# Side-chain replacements in an antibody Fv designed against a Methylotenera response regulator

The target was a two-component system response regulator from Methylotenera.

Target sequence: MACKLLIVDDNPEVCNLLKLTLAGDAYELKEVSNGVDALNAIKAWRPNIVLLDIMMPGEMNGFQVCKAVKNDPYLKHTYIALLTGKGQVKDIHQGADVGADTYLIKPFSPMVLKTLLARLTQDINFKLF

Starting Fv, with heavy (HC) and light (LC) chains each numbered sequentially: VH: EVQLVESGGGLVQPGGSLRLSCAASGFTLSDYAMHWVRQAPGKGLEWVASIDTYLDLIYYADSVKGRFTISADTSKNTAYLQMNSLRAEDTAVYYCARTPSLPKDPGSGALDYWGQGTLVTVSS VL: DIQMTQSPSSLSASVGDRVTITCRASQSISFFLAWYQQKPGKAPKLLIYSASSLQSGVPSRFSGSRSGTDFTLTISSLQPEDFATYYCQQTNPMRPPWTFGQGTKVEIK

Here is the predicted structure of the unmutated complex.
Amino acid sequence: MACKLLIVDDNPEVCNLLKLTLAGDAYELKEVSNGVDALNAIKAWRPNIVLLDIMMPGEMNGFQVCKAVKNDPYLKHTYIALLTGKGQVKDIHQGADVGADTYLIKPFSPMVLKTLLARLTQDINFKLF
Amino acid sequence: EVQLVESGGGLVQPGGSLRLSCAASGFTLSDYAMHWVRQAPGKGLEWVASIDTYLDLIYYADSVKGRFTISADTSKNTAYLQMNSLRAEDTAVYYCARTPSLPKDPGSGALDYWGQGTLVTVSS
Amino acid sequence: DIQMTQSPSSLSASVGDRVTITCRASQSISFFLAWYQQKPGKAPKLLIYSASSLQSGVPSRFSGSRSGTDFTLTISSLQPEDFATYYCQQTNPMRPPWTFGQGTKVEIK
């Protein structure tokens, strides 16, 4: 069973880098660029992992998406990694408050990302079977 | 070679103060989170405090909040634990330790290198 | 706070035995679990991080696994140098405090 991974970032350069980094791996990838589309995709597509940028313009930021997912009994098992910048240390505390599973500090290397995702994918695959 | 060397332990009366040092070598302190973990005689391990100078994050165990202060001097590659208002239950070996080489990777978070420990005895 | 419960608190085993130690988290910590070995009078040494990843320089007879909030350290063939106390620790960066289990003392017969 392929692991479904949703990329949520309003910066197309970040999305393209993430897609290229993960292209050789056994992921089914989708991307959205705002919080409302992210929540809709999570409900409809049921990704296993969401890479979720915090600072997105529009109706919902990444914290609000995470909180909505984690408060829903049908979605709360979704793995959410929040994407944040170095200068936003308050984001880590707020991420914990809304139930995020982990965080990644931008910029991050392809190796760090792949290592994290390999661990998450192993954990998810064990749970599914 | 990675090394962590604690110093500053000793005998102190209740209500007294001590400052522990953790001198790091073989890595740049600002690239890692630094931790203090203590072990009372014959007891298990207890996490005490953590500092990440890259992220500007500091955390304390409830048992030491308001009494202990963790800090770091990146120019001296050294972390510190200022312990005030010491109590008998603070008697322990105090270890410093660091989080593995990828501290921004939530996949690690484990204490990969530990110092030798320094003994703090709080007794009348 | 997340409580980490280890079992057994102590055990005796012979050289060559398969030894299993368990650690249970009171809440979900995902895979963020470390195992440490401590010999008398020495600092702890990291064995396993991220539930199942072997630290560099640790013998391959050590392994870790996870089932939900239950974590297991296994020594496939106990050696004389494995006499020690073993601790688990939850290491989820989103979930301070990073508490330890109470320890498991392994004695060689």
């Amino acid at each position: 069973m392929a692991c479904k991974l949703l990329i949520v970032d309003d910066n197309p350069e970040v999305c393209n880098l993430l897609k290229l980094t993960l292209a050789g791996d056994a992921y089914e990838l989708k991307e959205v660029s705002n919080g409302v589309d992210a929540l809709n995709a999570i409900k409809a597509w049921r990704p296993n992992i969401v890479l979720l940028d915090i600072m997105m313009p529009g109706e919902m930021n990444g914290f609000q998406v995470c909180k909505a997912v984690k408060n829903d009994p049908y979605l709360k098992h979704t793995y959410i990694a929040l994407l944040t910048g170095k200068g936003q240390v308050k984001d880590i505390h707020q991420g914990a408050d809304v139930g995020a599973d982990t965080y990644l500090i931008k910029p991050f290397s392809p190796m760090v990302l792949k290592t994290l995702l390999a661990r998450l994918t192993q954990d998810i695959n064990f749970k599914l079977f | 070679e990675v090394q962590l060397v604690e110093s500053g332990g000793g005998l102190v009366q209740p209500g007294g103060s001590l400052r522990l040092s953790c001198a790091a070598s073989g890595f740049t302190l600002s690239d890692y989170a630094m931790h203090w973990v203590r072990q009372a005689p014959g007891k298990g391990l207890e996490w005490v405090a953590s500092i990440d100078t890259y992220l500007d994050l500091i955390y304390y165990a409830d048992s030491v909040k308001g009494r202990f202060t963790i800090s770091a001097d990146t120019s001296k590659n050294t972390a510190y634990l200022q312990m005030n208002s010491l109590r008998a239950e603070d008697t322990a070996v105090y270890y410093c330790a660091r989080t593995p080489s990828l501290p921004k990777d939530p996949g690690s978070g484990a204490l990969d290198y530990w110092g030798q420990g320094t003994l703090v005895t709080v007794s009348s | 706070d997340i409580q980490m419960t280890q079992s057994p608190s102590s055990l005796s085993a012979s050289v060559g035995d398969r030894v299993t130690i368990t650690c249970r988290a009171s809440q979900s910590i995902s895979f963020f679990l470390a195992w440490y070995q401590q010999k008398p009078g020495k600092a702890p040494k990291l064995l396993i991080y991220s539930a199942s990843s072997l630290q560099s320089g640790v013998p391959s007879r050590f392994s870790g696994s996870r089932s939900g909030t239950d974590f297991t350290l296994t020594i496939s063939s106990l050696q004389p140098e494995d006499f020690a106390t073993y601790y688990c620790q939850q290491t989820n960066p989103m979930r301070p405090p990073w508490t330890f289990g109470q320890g498991t003392k392994v004695e060689i017969k």

All structures and outcomes came from computation, and none from experiment.

Step 1. Relative to the starting sequence, HC L55→W, LC S53→G and LC N92→G seemed to strongly disfavor the predicted complex. HC L55, in CDR-H2, had rested against target I105, while LC N92 only grazed target D101 and LC S53 made no lasting contact. The variant could not be placed reliably on the target. An oversized indole or backbone loosened by the glycines might have been responsible. The starting sequence remained the parent sequence.

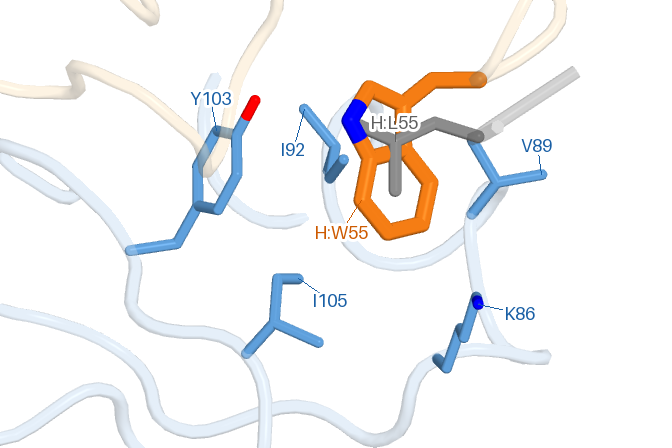
HC L55→W near target V89, I92, Y103 and I105, with the old side chain in gray, the new one in orange and target residues in blue. Dashes in these pictures mark polar contacts in a single prediction; some don't hold up in repeat predictions, and the text doesn't count them.

Step 2. The takeaway for LC S30→Y was that predicted binding deteriorated. The CDR-L1 serine had lain at the fringe of target Y79 and D123. Tyrosine packed against Y79 and D101 of the target and hydrogen-bonded to the latter, but LC F32 lost its contact with target T102. Accommodating the ring may have cost more than its new contacts returned, and it was not retained.

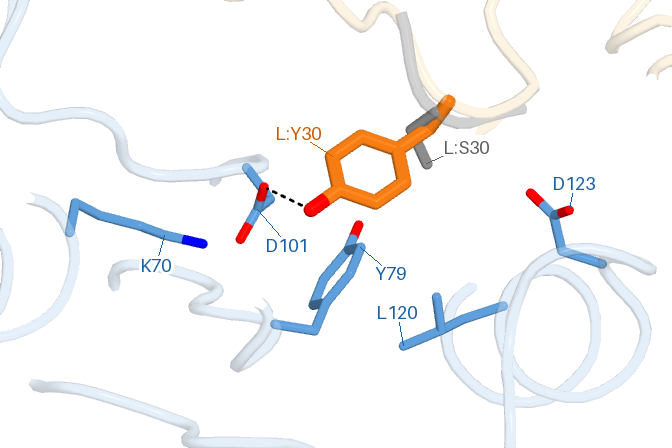
LC S30→Y near target Y79, D101 and D123.

Step 3. HC L102→Y, LC S30→R and LC P93→F together likely favored complex formation in the model. In CDR-H3, a leucine that had skimmed target V112 gave way to a tyrosine that packed on target Y103 and hydrogen-bonded to its backbone. LC R30 formed a salt bridge with target D101, lay against Y79 and hydrogen-bonded to the backbone of H77 and T78. Arginine's long stem and multiple donors appeared to suit this site, despite the positive target K70 nearby. In CDR-L3, LC F93 met target I92, whereas proline had only brushed T102 and Y103. Framework residue LC R66 stopped packing on target D123. The credit could not be divided, and all three replacements entered the parent sequence.

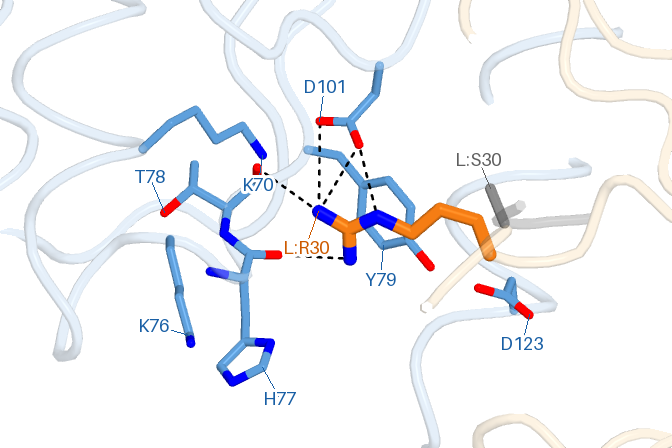
LC S30→R near target K70, H77, T78, Y79 and D101.

Step 4. Compared with the parent sequence, HC L55→V, LC F32→M and LC N92→L appeared to disfavor the modelled complex. The shorter HC V55 touched target I92 instead of I105. LC M32 lost the phenylalanine's contact with target T102, and LC L92 lost the asparagine's faint contact with D101. HC Y102 also let go of target Y103, and LC M94 of target G95. Losses this widespread suggested a shifted fit, and the set was discarded.

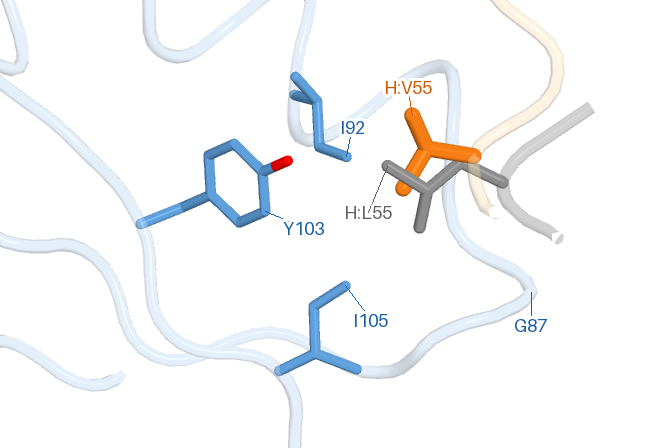
HC L55→V near target I92, Y103 and I105.

Step 5. With HC Y54→F, HC L55→N and LC N92→W, predicted binding held roughly steady. HC Y54 had no stable contact in the parent sequence, and phenylalanine only approached target K86 and I105. HC N55 traded target I105 for I92 and a hydrogen bond to Y103. LC W92 packed on target D101 and bonded to its backbone, while HC Y102 gained a hydrogen bond to target T102. The added bonds may only have repaid the cost of removing water from polar groups. The parent sequence was unchanged.

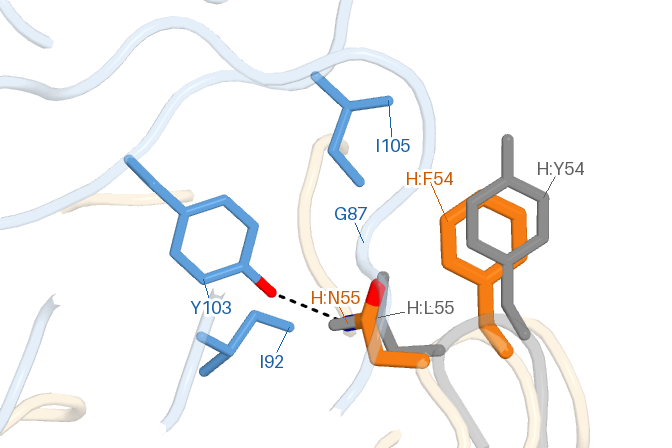
HC L55→N and HC Y54→F near target G87, I92, Y103 and I105.

Step 6. LC F31→L, LC F32→Y and LC N92→G were predicted to disfavor complex formation by a wide margin. LC F31 had lain against target R119, L120 and D123, a helical surface that leucine scarcely reached. LC Y32 exchanged packing on target T102 for a hydrogen bond to Y79, and LC G92 made no steady contact. LC F93 also left target I92, and LC M94 left G95 and A96. Reduced nonpolar packing was a plausible cause, and none of the replacements was kept.

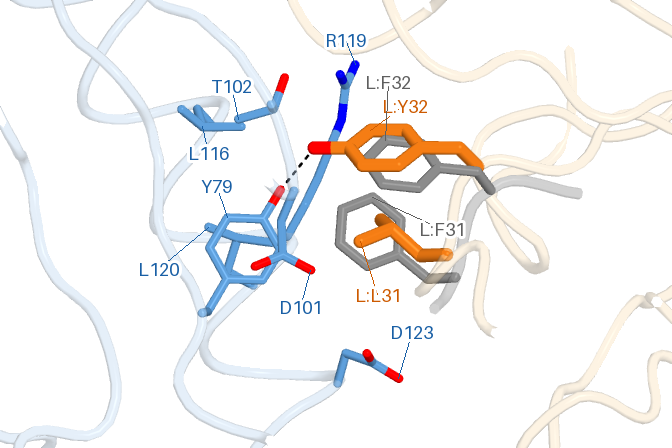
LC F31→L and LC F32→Y near target Y79, T102, R119, L120 and D123.

Step 7. Against the parent sequence, LC R30→Y seemed to strongly disfavor the computed complex, and no dependable binding pose emerged. Tyrosine could not reproduce the salt bridge to target D101, and probably could not span the H77 and T78 backbone as the guanidinium had. This lone replacement showed a clear preference for arginine over tyrosine, and arginine stayed.

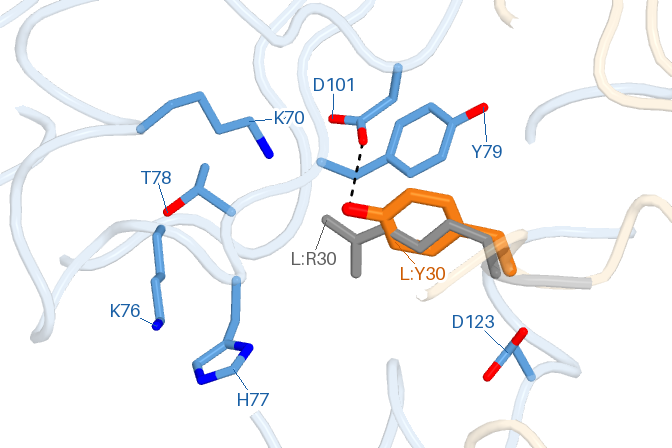
LC R30→Y near target K70, H77, T78, Y79 and D101.

Step 8. For HC K104→A, LC R30→G and LC S50→T, the verdict was weaker predicted binding. HC A104, like the lysine, only skirted target V112. In CDR-L2, LC T50 packed on target R119 more closely than serine had, but LC G30 surrendered all the arginine's contacts. HC Y59 and the LC M94 backbone gained hydrogen bonds to target H93, and LC M94 moved from target G95 and A96 to D101. These gains apparently did not offset the losses, so the parent sequence stood.

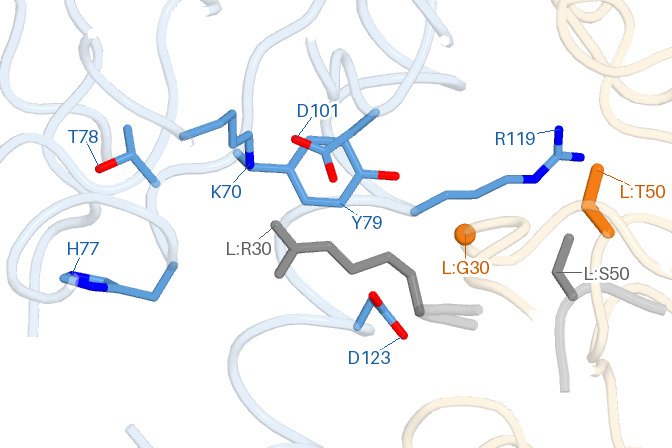
LC R30→G and LC S50→T near target H77, T78, Y79, D101 and R119.

Step 9. HC Y59→N, HC Y102→F and LC R30→Q likely disfavored complex formation severely, as modelled. HC N59 lost the ring's contact with target H93. HC F102 packed on target Y103 and I105 but, lacking a hydroxyl, made no bond to the Y103 backbone. Neutral LC Q30 hydrogen-bonded to target D101 without the salt bridge or the arginine's other contacts, and LC M94 lost target G95. Several anchors weakened at once, so none could be blamed alone. The set was dropped.

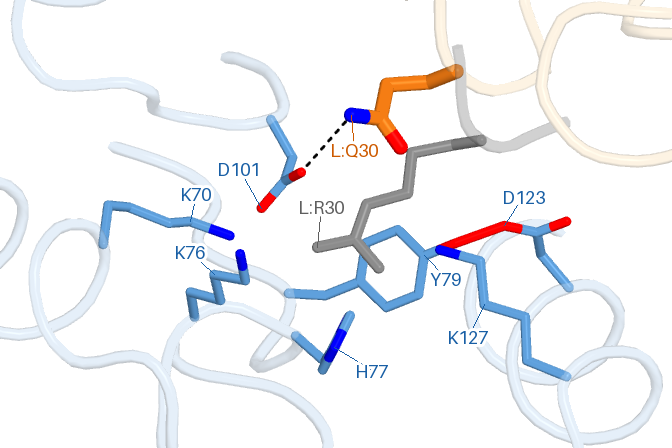
LC R30→Q near target K70, H77, Y79 and D101.

Step 10. Relative to the parent sequence, HC Y54→F, HC S108→L and HC A110→G seemed to favor the predicted complex. None of the original residues had held a steady contact. In CDR-H3, HC L108 now packed on target T115, L116 and R119, offering a nonpolar side chain to the helix. HC F54 packed on target K86 and hydrogen-bonded to it through the binder's backbone, while HC G110 remained out of contact. HC Y102 also gained target V112, HC P106 gained target T115, and LC F31 gained target Y79. Broader coverage of the helix was a reasonable explanation, although no replacement was isolated. All three were carried forward.

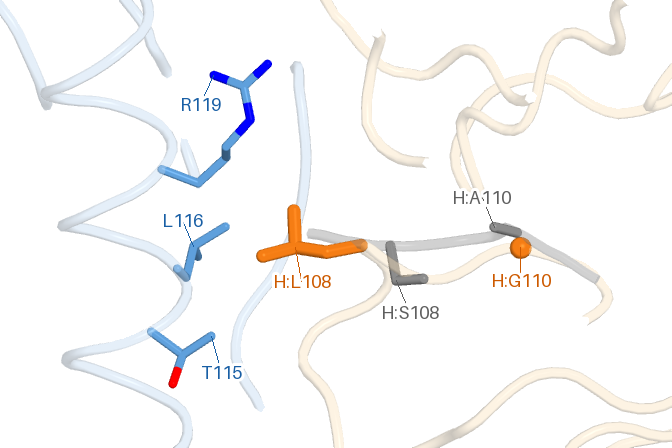
HC S108→L and HC A110→G with target T115, L116 and R119.

Step 11. The upshot of LC F93→I was that predicted binding improved. Phenylalanine had touched target I92 and Y103, and isoleucine kept only Y103. LC M94 gained target D101 but lost I92, while HC L55 lost target V89 and HC Y102 lost target L104. The contacts did not explain the improvement, though the smaller side chain may have eased crowding. LC I93 joined the parent sequence.

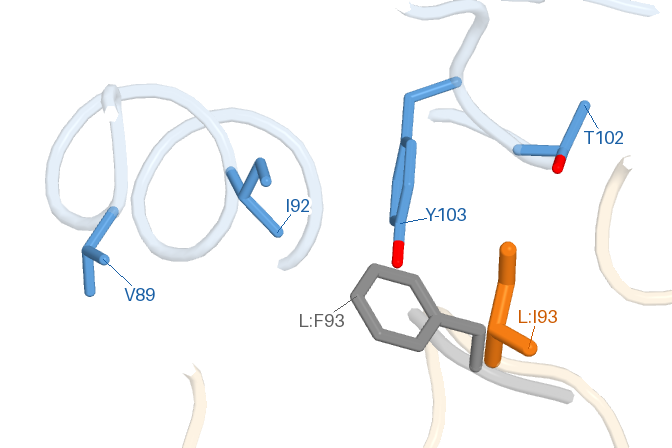
LC F93→I near target I92, T102 and Y103.

Step 12. HC Y102→M, LC F31→K and LC S52→N were expected to heavily disfavor complex formation. The variant had no trustworthy pose. HC Y102 had bonded to the target Y103 backbone and packed on Y103, I105 and V112, and methionine offered neither ring nor hydroxyl. LC K31 would have put a positive charge where a ring had fitted between target Y79, R119, L120 and D123. LC S52 had been peripheral, near target R119 and Q122. Loss of the aromatic residues was the likelier cause, and the parent sequence was retained.

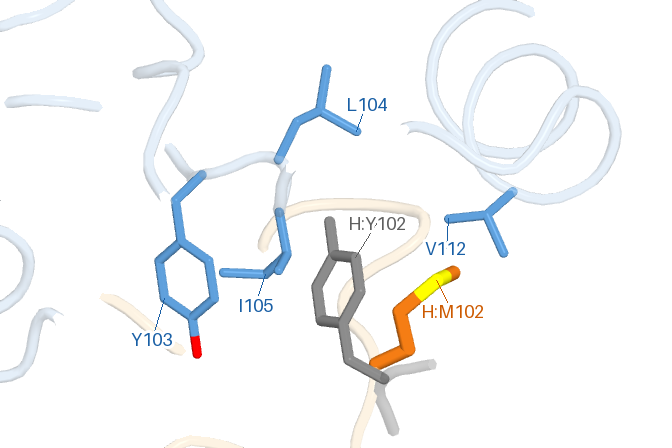
HC Y102→M, laid onto the earlier design's pose, near target Y103, L104, I105 and V112.

Step 13. Beside the parent sequence, HC P103→L, LC S50→M and LC M94→T appeared to greatly disfavor the modelled complex, whose arrangement became uncertain. LC M94 had nestled among target G95, A96 and A100 through Y103, a site that short, branched threonine probably could not fill. LC S50 had packed on target R119 and bonded to it through the binder's backbone, perhaps leaving little room for methionine. HC P103 had only grazed target V112 but may have braced CDR-H3. None was adopted.

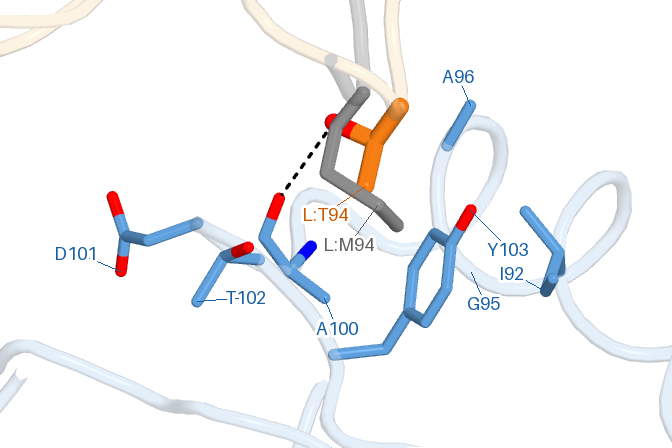
LC M94→T near target G95, A96, A100, D101, T102 and Y103.

Step 14. With LC R30→A, LC F31→W and LC I93→D, predicted binding deteriorated sharply, and no pose could be assigned with confidence. Alanine removed the side chain that had paired with target D101. Tryptophan may have been too large for the site by target Y79, R119, L120 and D123, and aspartate introduced charge where isoleucine had packed on target Y103. Any of these could have contributed, and the set was not kept.

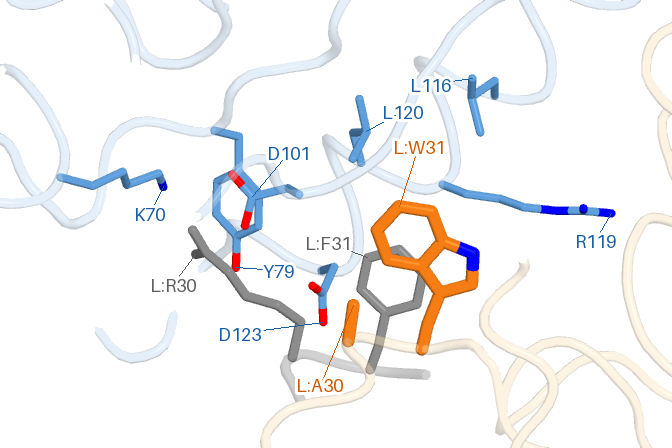
LC F31→W and LC R30→A near target Y79, D101, R119, L120 and D123.

The best design was the product of step 11, with a confidently modelled interface and far better predicted binding than the start. It carried HC Y54→F, HC L102→Y, HC S108→L, HC A110→G, LC S30→R and LC P93→I.

Final sequence: VH: EVQLVESGGGLVQPGGSLRLSCAASGFTLSDYAMHWVRQAPGKGLEWVASIDTFLDLIYYADSVKGRFTISADTSKNTAYLQMNSLRAEDTAVYYCARTPSYPKDPGLGGLDYWGQGTLVTVSS VL: DIQMTQSPSSLSASVGDRVTITCRASQSIRFFLAWYQQKPGKAPKLLIYSASSLQSGVPSRFSGSRSGTDFTLTISSLQPEDFATYYCQQTNIMRPPWTFGQGTKVEIK

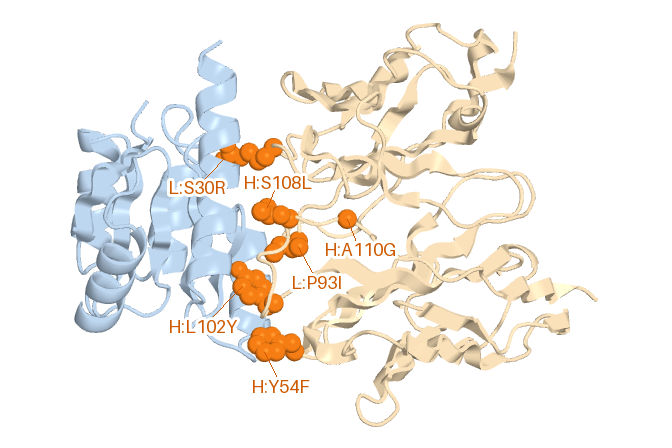
The final complex, with the target in pale blue, the binder in pale orange and side chains that differ from the start as orange spheres.

The predictions favored broad nonpolar packing secured by well-placed polar anchors. The target strand around Y103 was served by tyrosine at HC 102, supplying a ring and a hydrogen bond, by a long methionine at LC 94, and by isoleucine rather than phenylalanine at LC 93. Target D101 and the H77–T78 backbone suited arginine at LC 30. The helix from target V112 to D123 was covered by HC P106, HC L108, LC F31 and a small LC S50, with LC R66 forming a salt bridge to target D123. HC F54, L55, L57 and Y59 supplied nonpolar and aromatic contacts to target K86, V89, I92, H93 and I105.

The predictions argued against tyrosine at LC 30 and, less certainly because the replacements came in groups, against giving up its positive charge, replacing LC F31 or HC Y102, shortening LC M94, or putting charge at LC 93. Additional hydrogen bonds did not by themselves bring better predicted binding, particularly when existing packing was lost.